# Minibinder edits against a Duganella DUF29 family protein

Target, a DUF29 family protein from Duganella (possibly a single domain): MNDLYQSDYYVWAHRQAGLLRAGSFEQLDLEHLAAEVLDLAQQQRNELRWHVNQLLHYFLKSALYPERVSGRWLGKLYRHRRWIRKLVHEMPTMAPLLDGYINTAYAKATERLTAKARLPRSAFPEQLAHTKEHLLEQDFMPWTIISPTSTKPTR

Starting minibinder: MRRELTPDEEDEIFDAMFDLVDFYIERNGGSLADKEALLRYVEDFFAVDYPDTPVTPEDIKDMFEVVYAYFASLQ

All structures and binding effects here are computer predictions, not measurements.

## Leucine in place of Glu10

This mutant, with leucine in place of Glu10, is built from the starting design, the initial reference. It is predicted to be the weaker binder and is dropped. Glu10, on binder helix 1, forms salt bridges with the target's Arg79 and Arg82. Leucine has no charge to offer them, which may explain why the mutant cannot be placed reliably.

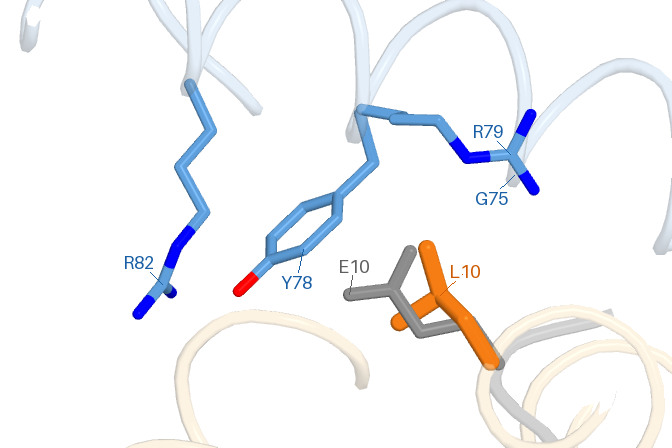
Leucine (orange) in place of Glu10 (gray), with target Gly75, Tyr78, Arg79 and Arg82 (blue). Dashes in these pictures mark polar contacts in a single prediction; the text counts only contacts that most of the models share.

## Leucine in place of Phe71

With leucine in place of Phe71, predicted affinity is seemingly lower than the reference's, so phenylalanine stays. This helix 3 residue has no steady target contact, yet the mutant's pose is uncertain. The contacts do not explain the loss.

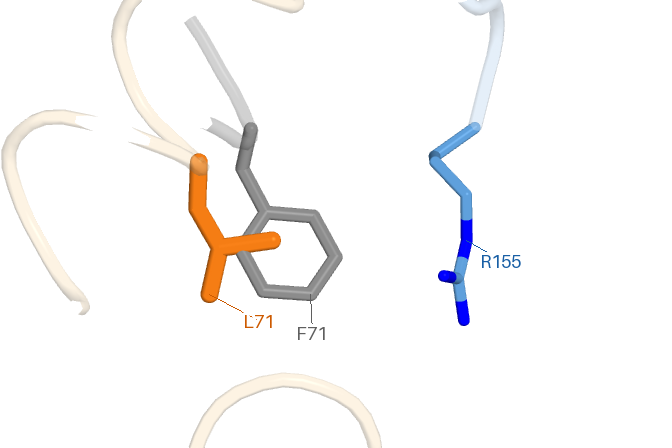
Leucine in place of Phe71, with target Arg155.

## Glycine in place of Ser73

Glycine in place of Ser73 is a probable wash for predicted binding and is not adopted. The helix 3 serine hydrogen-bonds to the target's Trp143 and rests against it, whereas glycine only grazes it. That bond appears dispensable here.

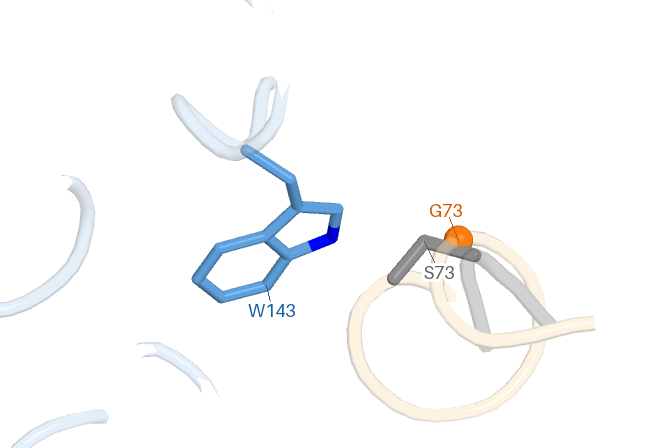
Glycine in place of Ser73, with target Trp143.

## Lysine in place of Leu74

Lysine in place of the binder's Leu74 roughly ties with the reference in computed binding and is left out. The leucine, on helix 3, has no regular partner, and lysine merely brushes target Pro66. Binder Val66 also stops touching the target's own Leu74, at no evident cost.

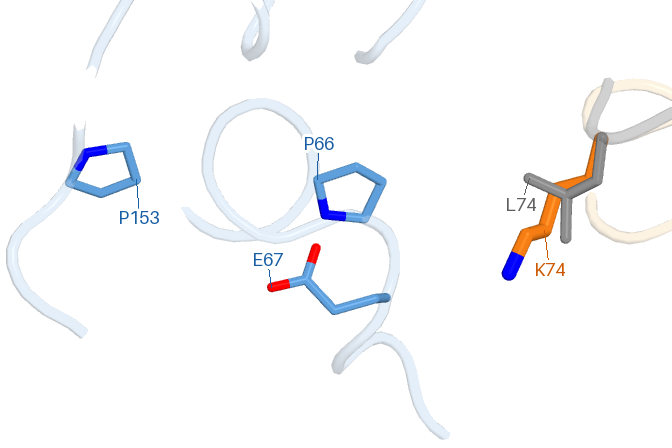
Lysine in place of binder Leu74, with target Pro66, Glu67 and Pro153.

## Serine in place of Val66

With serine in place of Val66, the binder is predicted to hold the target less firmly, so valine remains. From helix 3, it lies against target Leu74, Tyr78 and Gln138. A smaller, polar side chain probably covers this largely hydrophobic patch poorly, and no dependable pose emerges.

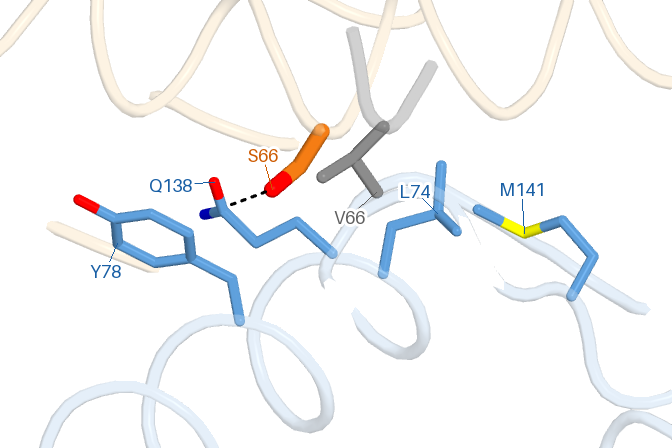
Serine in place of Val66, with target Leu74, Tyr78, Gln138 and Met141.

## Aspartate in place of Glu10, asparagine in place of Asp15, tyrosine in place of Asp22

Built from the reference with aspartate in place of Glu10, asparagine in place of Asp15 and tyrosine in place of Asp22, this mutant is the weaker predicted binder and is discarded. Its placement is unresolved. Aspartate shortens the reach toward target Arg79 and Arg82, while asparagine removes the charge that Asp15 pairs with target Arg72. Asp22 has no steady contact. These helix 1 edits cannot be judged separately.

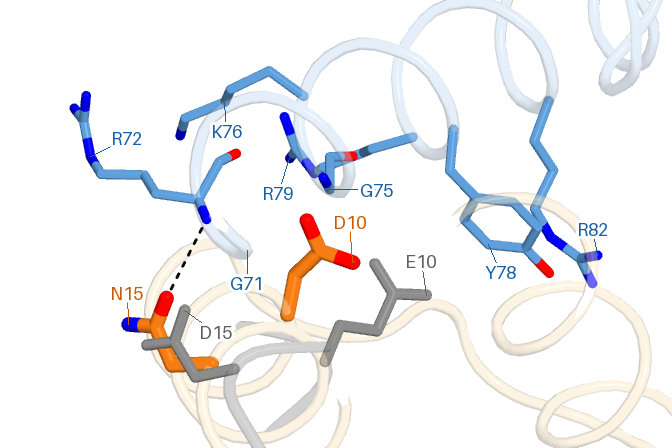
Aspartate in place of Glu10 and asparagine in place of Asp15, with target Arg72, Arg79 and Arg82.

## Asparagine in place of Phe14, alanine in place of Asp15, lysine in place of Met63

With asparagine in place of Phe14, alanine in place of Asp15 and lysine in place of Met63, modelled affinity seems lower, and the reference stands. Phe14, on helix 1, covers target Gly71, Leu74, Gly75 and Tyr78, while Met63, on helix 3, meets the same tyrosine. Asp15 engages both the side chain and backbone of target Arg72. Losing either hydrophobic cover or charge could account for the uncertain pose.

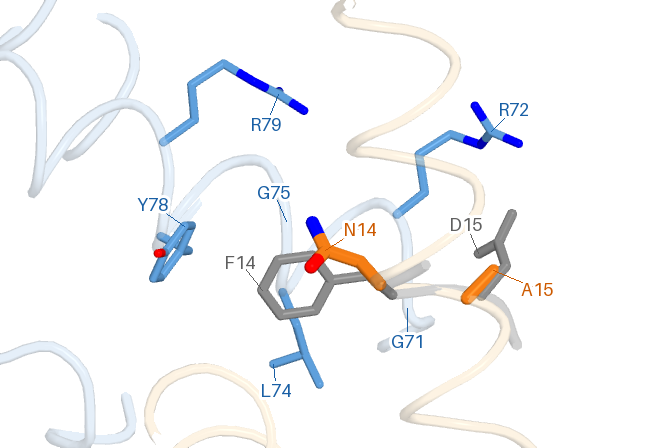
Asparagine in place of Phe14 and alanine in place of Asp15, overlaid on the earlier pose, with target Gly71, Arg72, Leu74 and Tyr78.

## Leucine in place of Phe14

Leucine in place of Phe14 is a probable impairment in the model and is rejected. The mutant finds no reliable position. Glycines have no side chains, so target Gly71 and Gly75 leave an open stretch of helix that plausibly suits a flat ring better than branched leucine.

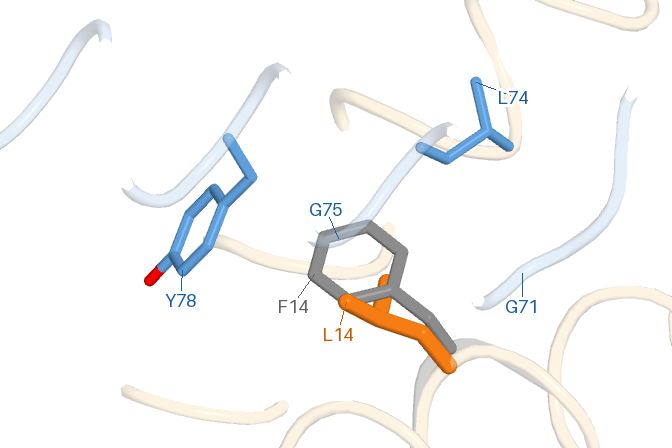
Leucine in place of Phe14, with target Gly71, Leu74, Gly75 and Tyr78.

## Methionine in place of Glu10, asparagine in place of Val66, arginine in place of Ala69

For methionine in place of Glu10, asparagine in place of Val66 and arginine in place of Ala69, the predicted advantage goes to the reference, which is retained. The mutant's pose is unclear. It removes the Glu10 charge, makes position 66 polar and adds bulk where Ala69 meets target Asp139 and Met141. Arginine could in principle pair with that aspartate, but its own effect is not isolated.

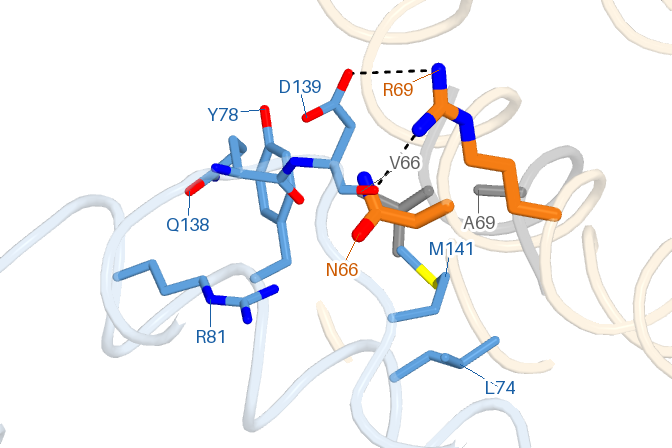
Asparagine in place of Val66 and arginine in place of Ala69, with target Tyr78, Gln138, Asp139 and Met141.

## Methionine in place of Tyr70

With methionine in place of Tyr70, the binder is expected to grip less firmly, and the edit is dropped. The helix 3 tyrosine nestles against target Val69, Leu74 and Trp143 and hydrogen-bonds to the backbone of target Pro66. Methionine is hydrophobic but has neither ring nor hydroxyl, a possible reason its pose stays unsettled.

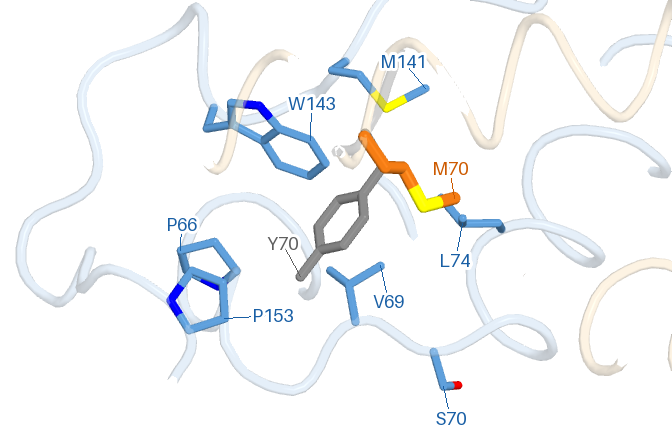
Methionine in place of Tyr70, overlaid on the earlier pose, with target Pro66, Val69, Leu74 and Trp143.

## Histidine in place of Phe14

The mutant with histidine in place of Phe14, made from the same reference, is predicted to be the weaker binder and is set aside. It cannot be docked convincingly. Histidine keeps a flat ring, but is probably too small and polar for the surface around target Leu74 and Tyr78.

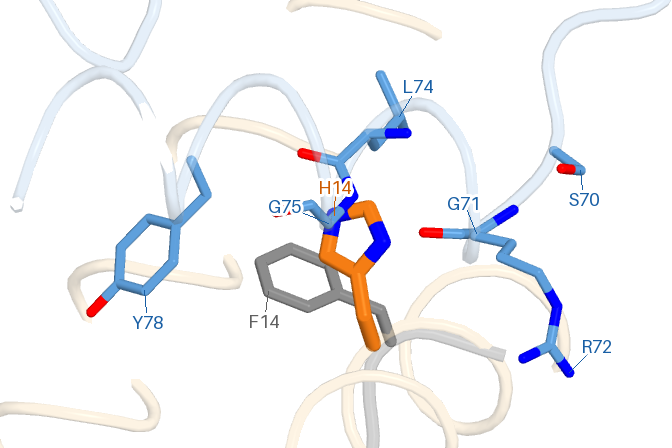
Histidine in place of Phe14, overlaid on the earlier pose, with target Gly71, Leu74, Gly75 and Tyr78.

## Arginine in place of Tyr70

With arginine in place of Tyr70, computed affinity appears lower than the reference's, so tyrosine stays. No clear pose results. Arginine can donate hydrogen bonds but, like methionine, lacks the aromatic ring that seems to suit target Val69, Leu74 and Trp143.

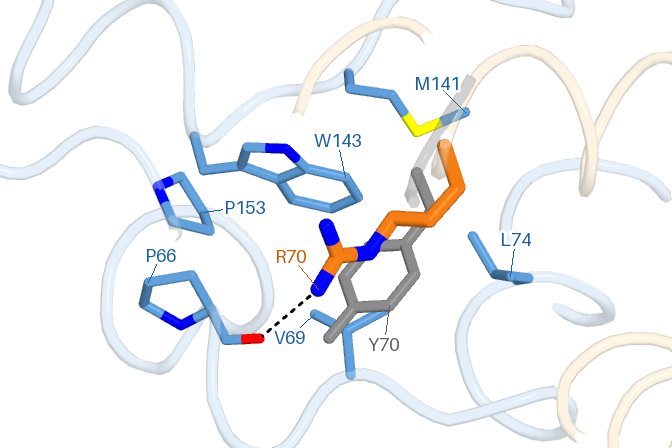
Arginine in place of Tyr70, with target Pro66, Val69, Leu74 and Trp143.

## Arginine in place of Phe18, aspartate in place of Tyr70, isoleucine in place of Leu74

Arginine in place of Phe18, aspartate in place of Tyr70 and isoleucine in place of binder Leu74 together probably impair predicted binding, and none is kept. Phe18, on helix 1, lies over target Val69, Ser70, Gly71 and Leu74, sharing a patch with Tyr70. Exchanging both rings for charges may explain the unreliable placement, although no edit is singled out.

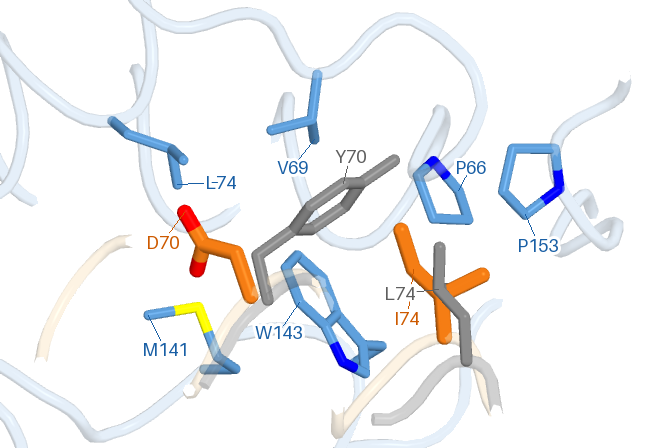
Aspartate in place of Tyr70 and isoleucine in place of binder Leu74, overlaid on the earlier pose, with target Val69, Trp143 and Pro153.

## Tyrosine in place of Met63

For tyrosine in place of Met63, the predicted advantage goes to the mutant by a wide margin, and it becomes the reference. Both side chains rest on target Tyr78, but a broad, rigid ring may fit it better than flexible methionine. Elsewhere, binder Asp15 now touches target Gly71 and hydrogen-bonds to its backbone, and binder Leu74 reaches target Arg155. Binder Pro7 loses its backbone hydrogen bond to target Arg79.

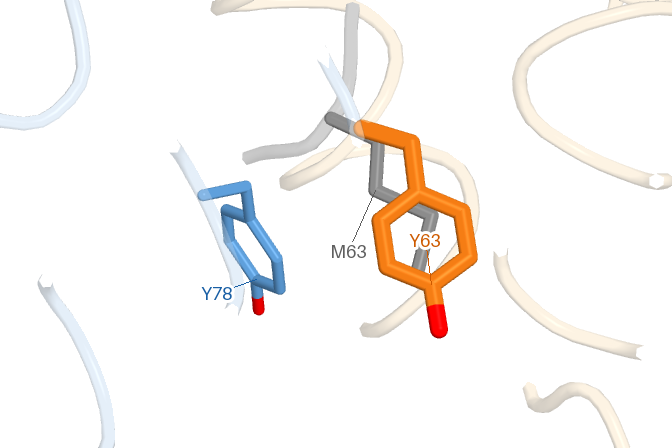
Tyrosine in place of Met63, with target Tyr78.

## Tyrosine in place of Phe18, arginine in place of Asp19, alanine in place of Phe23

With tyrosine in place of Phe18, arginine in place of Asp19 and alanine in place of Phe23, the binder is predicted to hold the target more firmly. All three helix 1 edits enter the reference.

Tyr18 keeps a ring against target Ser70, Gly71 and Leu74, though it no longer leans on Val69. Positions 19 and 23 have no steady contact before or after. Binder Pro7 regains its bond to target Arg79, while Asp15 loses its salt bridge to target Arg72 and its hydrogen bonds to the Gly71 and Arg72 backbone. These shifts do not clearly explain the gain, and no single edit can take credit.

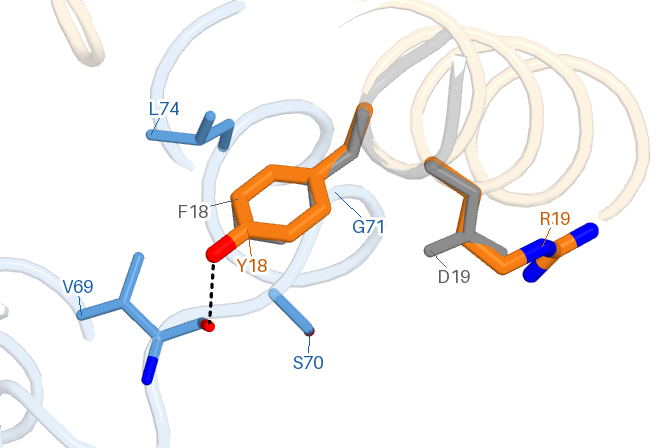
Tyrosine in place of Phe18 and arginine in place of Asp19, with target Val69, Ser70, Gly71 and Leu74.

## Glutamate in place of Asp15

Built from the updated reference, the mutant with glutamate in place of Asp15 is the stronger predicted binder and takes over. Aspartate now only rests against target Arg72. Glutamate keeps that contact and hydrogen-bonds to the backbone of target Gly71 and Arg72, presumably thanks to its extra methylene. Binder Ser73 also recovers its hydrogen bond to target Trp143, while binder Asp11 loses its salt bridge to target Arg72.

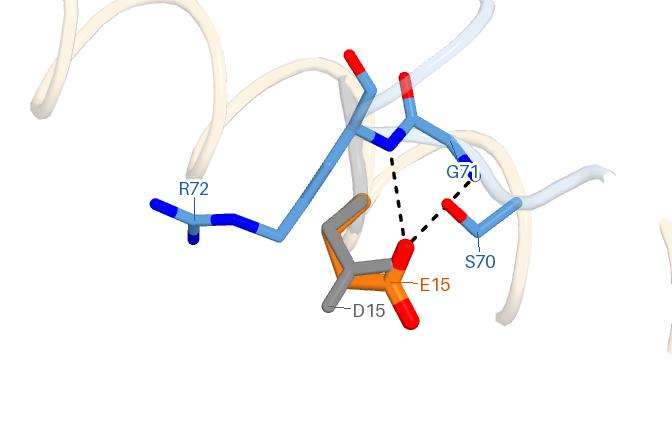
Glutamate in place of Asp15, with target Ser70, Gly71 and Arg72.

## Tyrosine in place of Phe14

With tyrosine in place of Phe14, predicted affinity is seemingly far below the reference's, so phenylalanine remains. The mutant has no trustworthy pose. Only a hydroxyl is added, suggesting that the site formed by target Gly71, Leu74, Gly75 and Tyr78 lacks room or a partner for it.

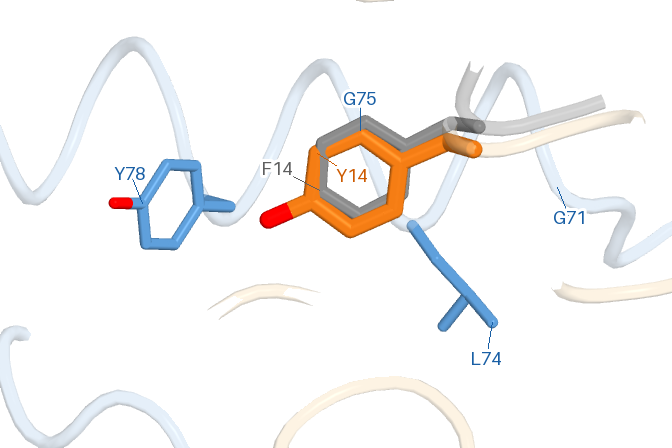
Tyrosine in place of Phe14, with target Gly71, Leu74, Gly75 and Tyr78.

## Leucine in place of Phe14, on the updated reference

Leucine in place of Phe14 is again a probable impairment to modelled binding and is not kept. This time the pose is interpretable: leucine stays on target Gly75 but loses Gly71, Leu74 and Tyr78. Binder Glu15 picks up packing against target Gly71, apparently too little to compensate.

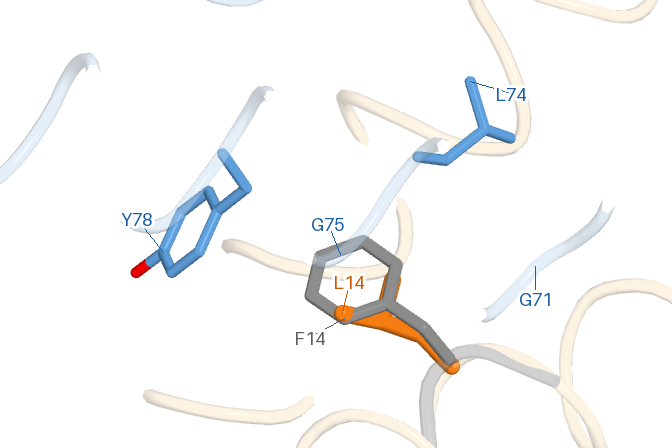
Leucine in place of Phe14, with target Gly71, Leu74, Gly75 and Tyr78.

## Methionine in place of Val66, proline in place of Phe71, proline in place of Leu74

For methionine in place of Val66 and prolines in place of Phe71 and binder Leu74, the computed advantage lies heavily with the reference, which stands. There, Val66 touches target Tyr78, Phe71 touches target Arg155, and Leu74 meets target Pro153 and Arg155. Proline lacks the backbone NH that helices rely on, so distortion of helix 3 may underlie the undefined pose. Methionine's own effect is unknown.

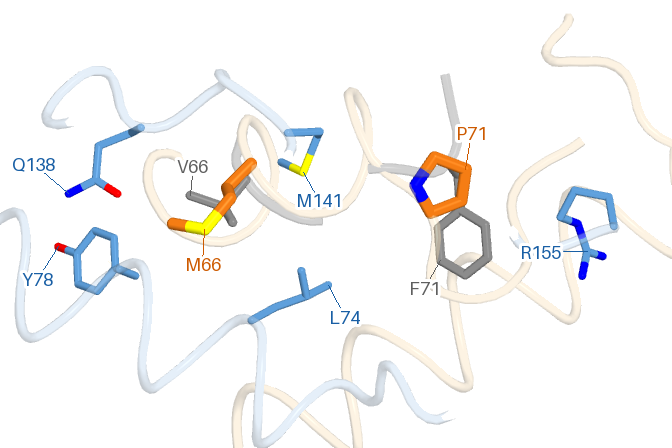
Methionine in place of Val66 and proline in place of Phe71, overlaid on the earlier pose, with target Tyr78 and Arg155.

## The final design and what the target favors

The best design carries Glu15, Tyr18, Arg19, Ala23 and Tyr63. It is predicted to bind far better than the start, with a confidently modelled interface.

Final sequence: MRRELTPDEEDEIFEAMYRLVDAYIERNGGSLADKEALLRYVEDFFAVDYPDTPVTPEDIKDYFEVVYAYFASLQ

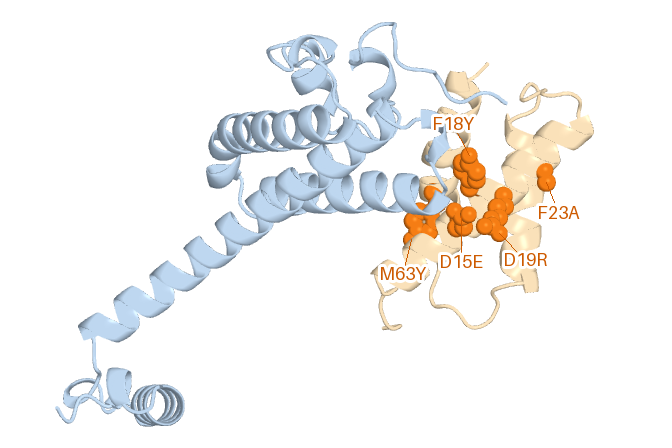
The final complex, with the target pale blue, the binder pale orange and the side chains changed from the start as orange spheres.

The predictions favor aromatic side chains around the target's Leu74 and Tyr78. Binder position 14 prefers phenylalanine to leucine, histidine and especially tyrosine. Position 70 prefers tyrosine, set against target Val69, Leu74, Met141 and Trp143. Tyrosine at 63 gives a large predicted gain beside target Tyr78, where Val66 also fares better than serine. Tyr18 ends up hydrogen-bonded to the backbone of target Val69, though its benefit is never isolated.

They also favor acids along helix 1. In the final model, binder Glu10 pairs with target Arg79, Asp11 with Lys76 and Arg79, Glu12 with Arg72, and Asp22 with Arg155. At position 15, glutamate's reach suits the target backbone at Gly71 and Arg72.

Binder positions 73 and 74 tolerate glycine and lysine, respectively, at least in the starting design. The predictions argue against removing the charge at 10, giving up the rings at 14, 70 or 71, making 66 polar and, less certainly, putting prolines into helix 3.